Fitting a nanobody to ureidoglycolate hydrolase

This site on bacterial ureidoglycolate hydrolase poses a problem of mixed chemistry: a helix sets the nonpolar rings of proline and tryptophan beside charged glutamate and arginine, and a binder must accommodate both kinds. All structures and binding outcomes here come from computation, not measurement.

Target: MNEQGNQSLTPISSDSPWLERCGTLLRPQNDPAVFGPADADLYFDADGRPRFYVMRIRRRPSVLKAMTRHHRVSQCLGSADAKPWWLAMAPSTESGCPPPASSIALIKFQPGEAIKLHPGTWHAGPFVREQSALFFNLELRTTNEDDHNSLALEHLLHLHLI

Starting nanobody: DVQLQESGGGSVQAGGSLTLSCTASGLVYRIFYTGWYRQAPGKERELIATILSDGRIKYKDSVQGRFIITRDNTGDNTKSTVTLQMNRLKPEDTAVYYCNTVLDDRPRGTWGQGTRVTVSS

Co-folded model of the target and the binder:
Amino acid sequence: MNEQGNQSLTPISSDSPWLERCGTLLRPQNDPAVFGPADADLYFDADGRPRFYVMRIRRRPSVLKAMTRHHRVSQCLGSADAKPWWLAMAPSTESGCPPPASSIALIKFQPGEAIKLHPGTWHAGPFVREQSALFFNLELRTTNEDDHNSLALEHLLHLHLI
Amino acid sequence: DVQLQESGGGSVQAGGSLTLSCTASGLVYRIFYTGWYRQAPGKERELIATILSDGRIKYKDSVQGRFIITRDNTGDNTKSTVTLQMNRLKPEDTAVYYCNTVLDDRPRGTWGQGTRVTVSS
Repeated sequence: MNEQGNQSLTPISSDSPWLERCGTLLRPQNDPAVFGPADADLYFDADGRPRFYVMRIRRRPSVLKAMTRHHRVSQCLGSADAKPWWLAMAPSTESGCPPPASSIALIKFQPGEAIKLHPGTWHAGPFVREQSALFFNLELRTTNEDDHNSLALEHLLHLHLI
Repeated sequence: DVQLQESGGGSVQAGGSLTLSCTASGLVYRIFYTGWYRQAPGKERELIATILSDGRIKYKDSVQGRFIITRDNTGDNTKSTVTLQMNRLKPEDTAVYYCNTVLDDRPRGTWGQGTRVTVSS
């Protein structure tokens, strides 16, 4: 049944230690907490100019056909809504190599959680169950122009947004 | 994949102690972490204690200070035993406890069959 047929991903909790392979989870901290281990270290390429904006996404089919990565920034994503959201992620791979299906995780994030992606982390999404959703997105001004590497997966993966 | 054997568990009075054990064999050198989860009746499975291959340990607040996770590897690449010492047990700790061992190249890993722990008041 699981040999090269339809493959699917069920969610992994955002508190899984596996997430460290892909990024840094951010959870609410009480103001006025000081900088510490719960914070993400951000990377921006030396010549990169930051871009921070609110991204609207529409609900899309819950399938994964391709994944994308950025090398010049540690992109940050967080819901601007008070609803759960999902992101597919996999650790970085060698140049020209898509992530193996066995390394791909669908992560369910709780409301108020955000993610800092390590440079080179493969990702797809965000995915939501609502018809549209708002996300804070931190990247570079040029990320979508010169740092947008997408590769098709060998097999389509079905995503269970539960 | 690794093979897991869990042991321990059983029934104790509140305030008592129990020790759970999880022994992994096969691919031990590729283990990224071992975690203990628990699932109370009618609730979702929750992660309560983790030990990573680099030695870092993390506990959920509800068990911090009462539970102790440790690891003993035999021969670095044949067996790894992770132990959860559960002290000052409360009725709220009643659950099925699962060991989960995750390799560095995949997020799901291998789950034990579960070990029932019952704490009576």

Numbering runs sequentially along each chain, with no antibody scheme. Initially, the nanobody's binding loops, CDR1, CDR2 and CDR3, gather around the target's helical Pro17, Trp18, Glu20 and Arg21. Each mutant alters the nanobody and is compared with the incumbent, the best design so far.

Q: What comes of serine in place of Tyr29, in CDR1?

A: The mutant ranks better and becomes the incumbent. Neither the large aromatic side chain nor the small polar one touches the target steadily, so contacts do not explain the gain.

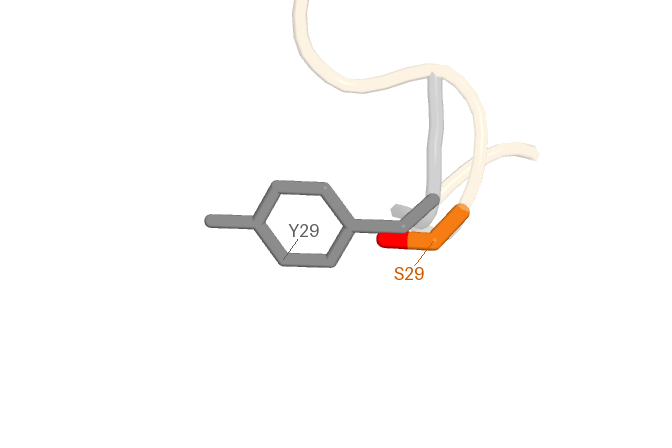
Serine (orange) in place of Tyr29 (gray), with no target residue (blue in other close-ups) near enough to draw. Only one of the repeated predictions is pictured each time, with dashes for its possible hydrogen bonds; the text goes by what most predictions agree on, which may be fewer bonds.

Q: And serine in place of Arg30, next door?

A: Computed binding goes down, so Arg30 stays. Neither residue has a lasting target contact. The binder's Asp104 even gains a backbone hydrogen bond to the target's Trp18, which leaves the decline unexplained.

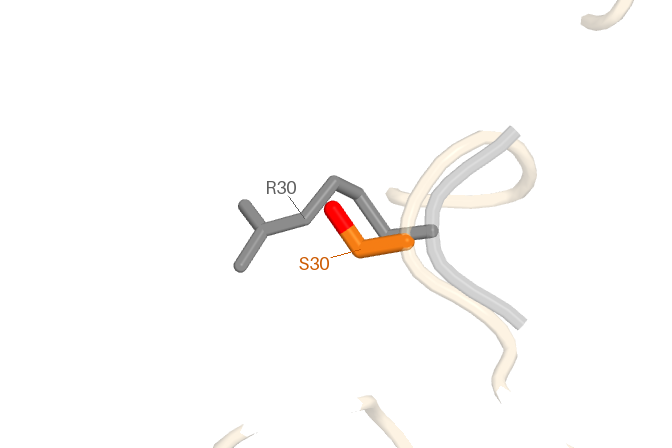
Serine in place of Arg30, with no target residue close enough to show.

Q: How does CDR3 respond to phenylalanine in place of Pro107?

A: Predicted affinity falls sharply. Proline nestles against the target's Ile12, Trp18, Ser103 and Ala105, whereas the mutant cannot be placed reliably. Proline is compact and restrains the backbone, so phenylalanine may crowd the site, loosen the loop, or both.

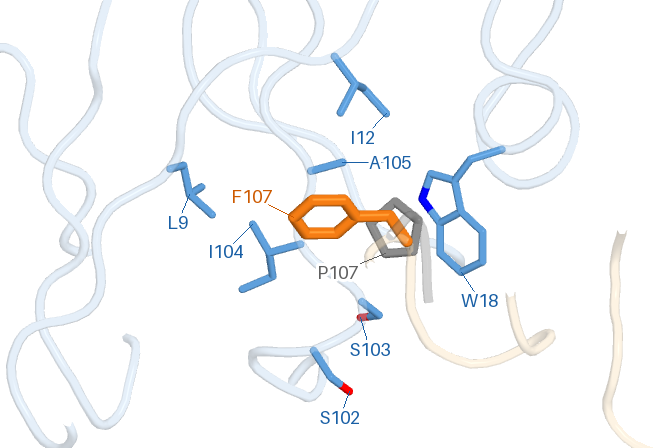
Phenylalanine in place of Pro107, among target residues including Ile12, Trp18, Ser103 and Ala105.

Q: What about glutamine in place of Phe32, in CDR1?

A: This mutant is far less likely to bind, by the model. Phenylalanine lies against the target's Trp18 and Arg21; with glutamine, the bound arrangement is uncertain. An aromatic ring offers tryptophan and arginine a broad, flat surface that a flexible amide probably cannot replace.

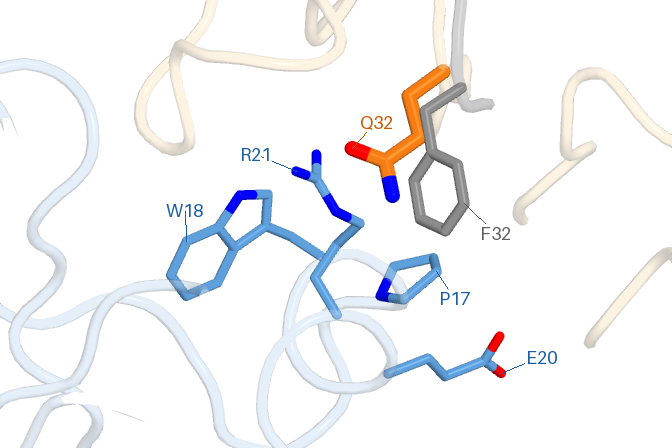
Glutamine in place of Phe32, beside the target's Pro17, Trp18, Glu20 and Arg21.

Q: In CDR2, what follows from lysine in place of Leu52?

A: It ranks worse, and leucine stays. Leucine only grazes the target's Pro17 and Glu20, while lysine rests on Pro17 and forms a salt bridge with Glu20. The charge pair may not repay the cost of drawing lysine partly out of water.

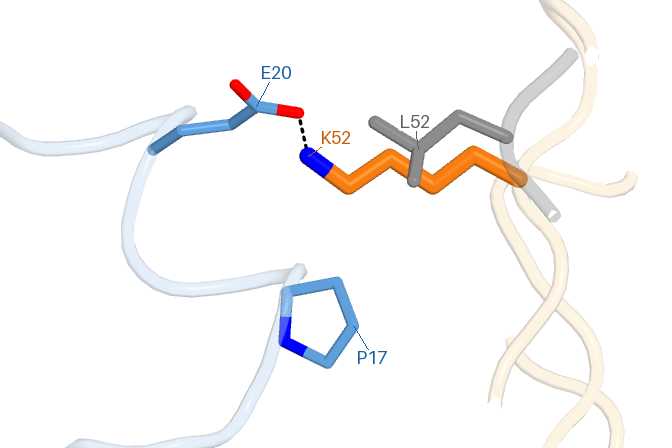
Lysine in place of Leu52, with the target's Pro17 and Glu20.

Q: What happens with asparagine in place of Arg108, in CDR3?

A: Computed binding holds about level, and the incumbent stands. Arginine hydrogen-bonds to the target's Thr10, including its backbone, and leans on Ile12. Asparagine keeps none of this, and the binder's Pro107 also loses Ile12, suggesting that these contacts are dispensable.

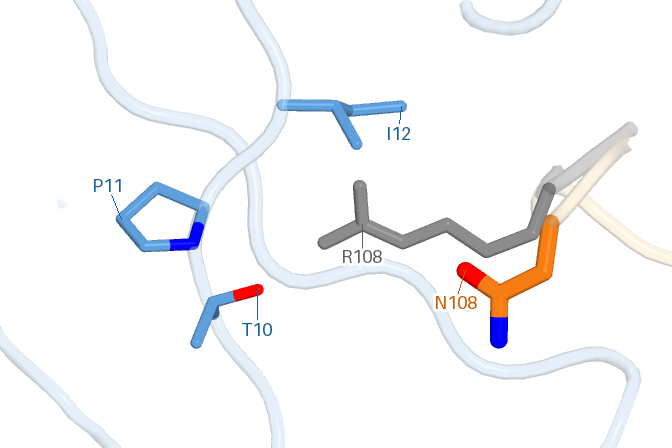
Asparagine in place of Arg108, near the target's Thr10, Pro11 and Ile12.

Q: How does histidine fare in place of Tyr33, in CDR1?

A: Predicted affinity falls, so tyrosine is kept. Both rings pack against the target's Pro17 and Trp18, but histidine lacks tyrosine's hydrogen bond to Ser16. The cause could be that lost bond or the smaller, more polar ring.

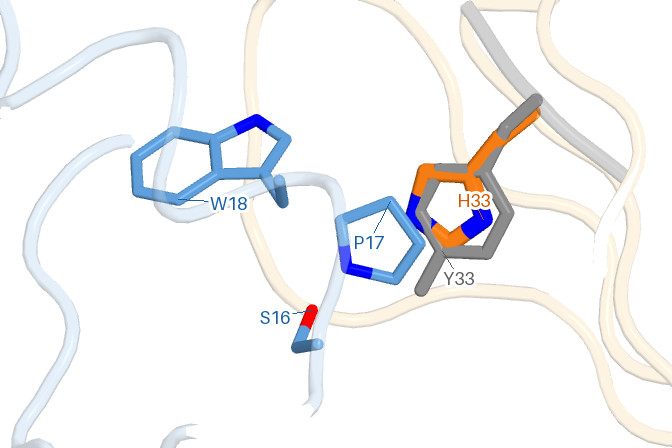
Histidine in place of Tyr33, beside the target's Ser16, Pro17 and Trp18.

Q: What does methionine do in place of Leu103, in CDR3?

A: The mutant ranks about the same and is not adopted. Either hydrophobic side chain merely brushes the target's Trp18, so little packing seems to be at stake.

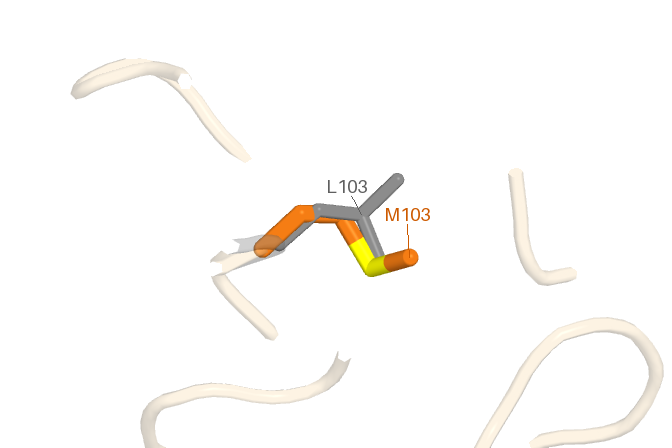
Methionine in place of Leu103, with no target residue within drawing distance.

Q: And asparagine in place of Thr50, in CDR2?

A: Predicted affinity is essentially unchanged, and threonine remains. Both small polar residues sit against the target's Pro17, apparently filling the space about equally well.

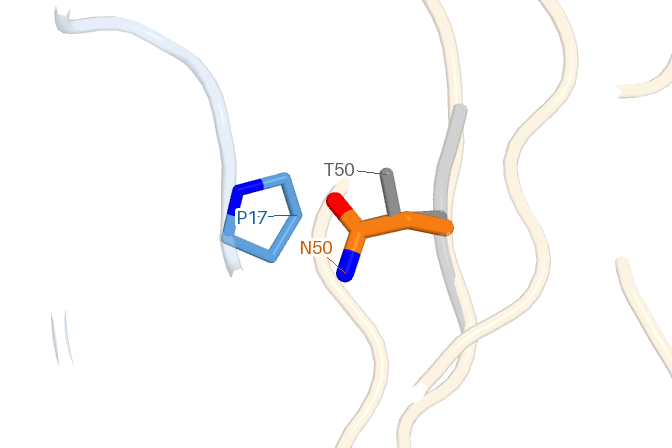
Asparagine in place of Thr50, next to the target's Pro17.

Q: What comes of phenylalanine in place of Leu52, in CDR2?

A: Computed binding goes up, making this the incumbent, with Ser29 carried along. Where leucine scarcely reaches the target's Pro17 and Glu20, phenylalanine packs against both. Its broad face plausibly covers the proline ring and the carbon stem of the glutamate without burying another charge.

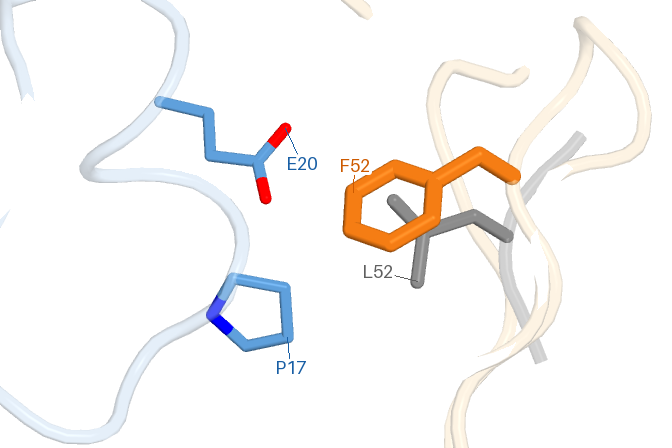
Phenylalanine in place of Leu52, with the target's Pro17 and Glu20.

Q: Back in CDR1, what about tyrosine in place of Phe32?

A: By the model, it is about as likely to bind, so Phe32 stays. Phenylalanine contacts the target's Trp18 and Arg21; tyrosine keeps Arg21 but trades Trp18 for packing and a hydrogen bond with Glu20. Set beside the glutamine result, this suggests that the aromatic ring is what matters.

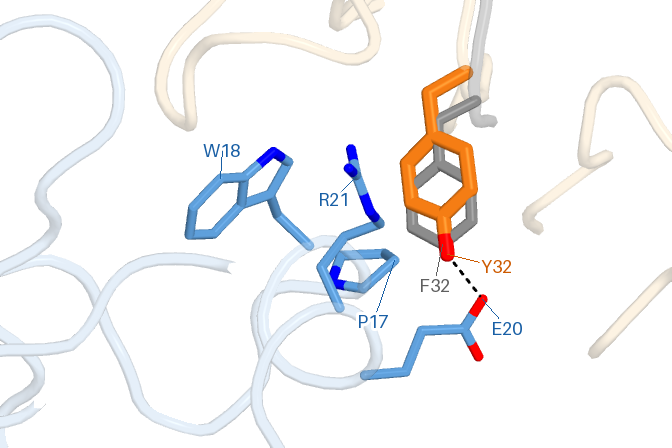
Tyrosine in place of Phe32, beside the target's Pro17, Trp18, Glu20 and Arg21.

Q: How does CDR2 respond to arginine in place of Phe52?

A: The mutant ranks far worse. Packing against the target's Pro17 and Glu20 gives way to a salt bridge with Glu20. Meanwhile, the binder's Thr50 loses Pro17 and its Lys58 loses a salt bridge to Glu20. Arginine seems to displace an existing charge partner while sacrificing nonpolar contact.

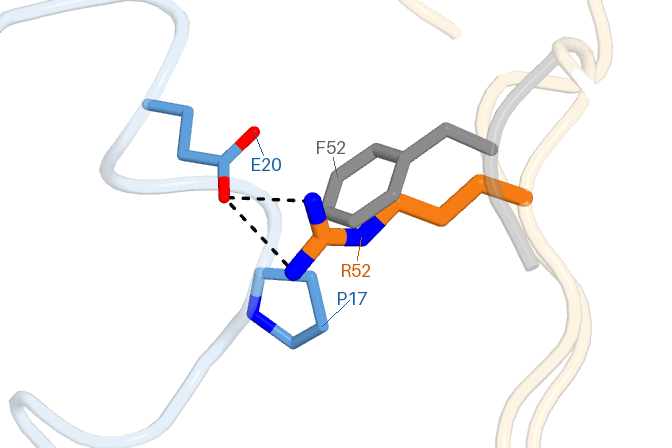
Arginine in place of Phe52, with the target's Pro17 and Glu20.

Q: What follows from aspartate in place of Tyr33, in CDR1?

A: Computed binding goes down steeply. In this incumbent, tyrosine rests against the target's Pro17 and Trp18, while aspartate yields no trustworthy placement. A short, charged group probably suits those rings poorly, extending the trend seen with histidine.

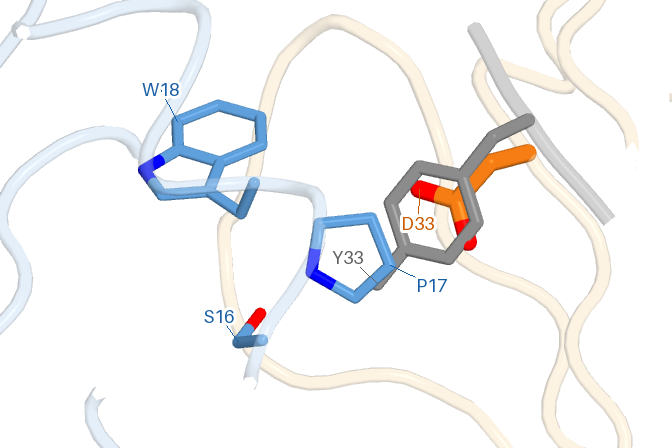
Aspartate in place of Tyr33, beside the target's Ser16, Pro17 and Trp18.

Q: What happens with serine in place of Arg106, in CDR3?

A: Predicted affinity hardly moves, and arginine is retained. A backbone hydrogen bond to the target's Trp18 is exchanged for a bond to the backbone of its Ser102, and the binder's Arg108 lets go of the target's Thr10 backbone. These changes may offset one another or simply matter little.

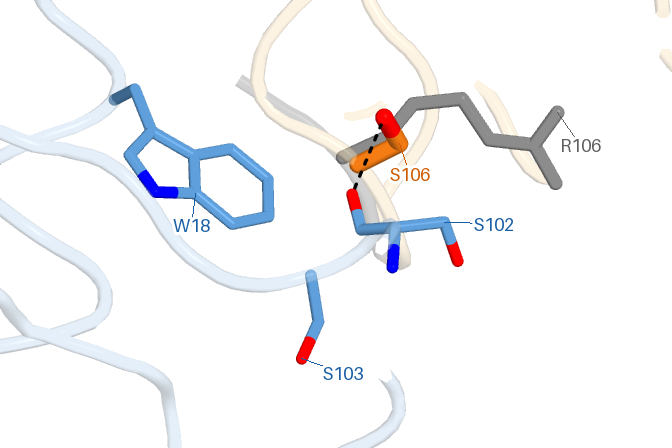
Serine in place of Arg106, near the target's Trp18, Ser102 and Ser103.

Q: How does isoleucine fare in place of Phe52, in CDR2?

A: The model finds it far less likely to bind, so phenylalanine stays. Isoleucine keeps the contact with the target's Pro17 but not Glu20, and the binder's framework residue Leu47 loses Pro17. Hydrophobicity alone appears insufficient: a branched chain lacks the ring's reach and flatness.

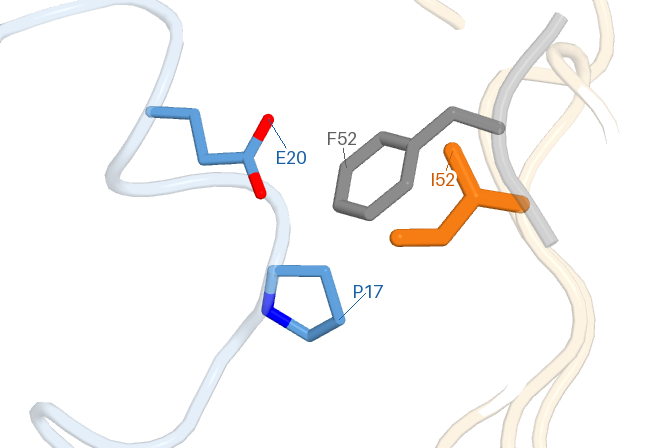
Isoleucine in place of Phe52, with the target's Pro17 and Glu20.

Q: And arginine in place of Lys58, also in CDR2?

A: It ranks roughly level, leaving the incumbent unchanged. Both residues form a salt bridge with the target's Glu20, so positive charge seems more important here than exact shape.

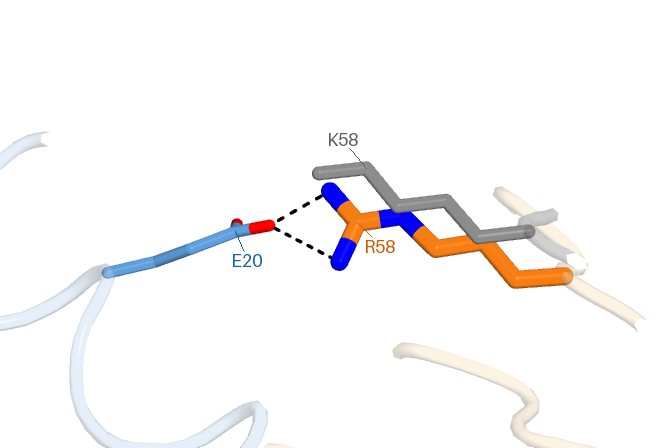
Arginine in place of Lys58, next to the target's Glu20.

Q: What does lysine do in place of Arg108, in CDR3?

A: Predicted affinity rises, and the mutation is kept. Arginine's contacts with the target's Thr10 and Ile12 vanish, and lysine makes no steady ones. The binder's Pro107 loses Ile12, while its Phe32 gains packing against the target's Glu20. Asparagine sheds the same contacts without benefit, so shedding them cannot alone explain the gain. The new packing may help, but the cause is uncertain.

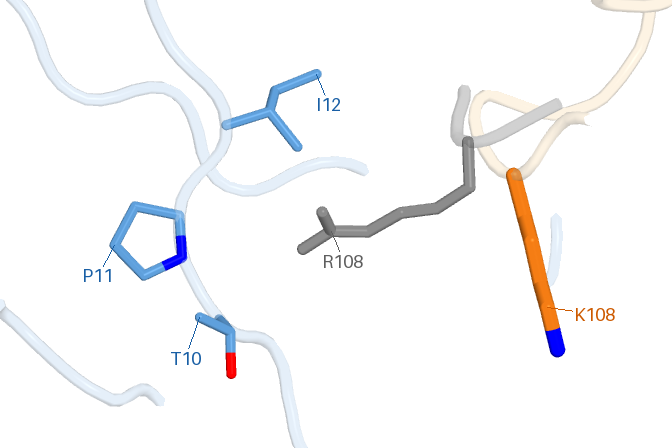
Lysine in place of Arg108, near the target's Thr10, Pro11 and Ile12.

The best design overall carries serine in place of Tyr29, phenylalanine in place of Leu52 and lysine in place of Arg108. It ranks far better than the starting nanobody, and its interface is predicted with confidence.

Final nanobody: DVQLQESGGGSVQAGGSLTLSCTASGLVSRIFYTGWYRQAPGKERELIATIFSDGRIKYKDSVQGRFIITRDNTGDNTKSTVTLQMNRLKPEDTAVYYCNTVLDDRPKGTWGQGTRVTVSS

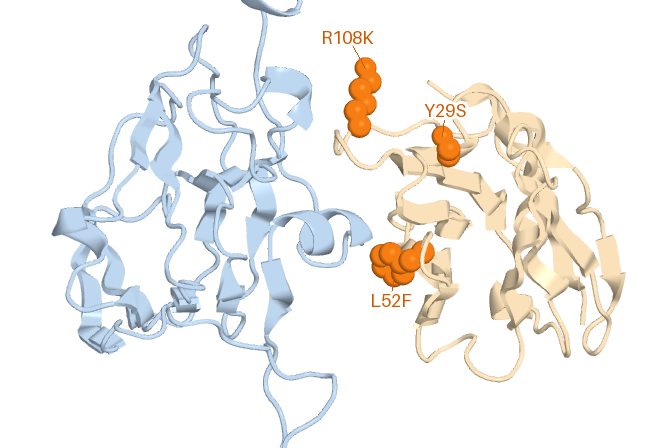
The final complex, with the target pale blue, the binder pale orange and the side chains that differ from the start as orange spheres.

What, then, does this target want? The predictions favor aromatic rings against its helix: phenylalanine or tyrosine at binder position 32 against Arg21, tyrosine at 33 against Pro17 and Trp18, and phenylalanine at 52 against Pro17 and Glu20. They also favor proline at 107, fitted against the target's Trp18, Ser103 and Ala105.

Around that core, the binder's Arg56 and either lysine or arginine at 58 pair with the target's Glu20. Leu47 and a small polar residue at 50 meet the target's Pro17, Val102 meets its Trp18, and Asp104 makes a backbone hydrogen bond with its Arg21, though positions 47, 56, 102 and 104 are untested. Serine at 29, arginine at 30 and lysine at 108 are preferred despite lacking steady contacts.

The predictions argue against smaller polar or charged replacements for the rings at 32 and 33, a bulky ring at 107, and branched or positively charged side chains at 52, even when the charge brings a salt bridge with it.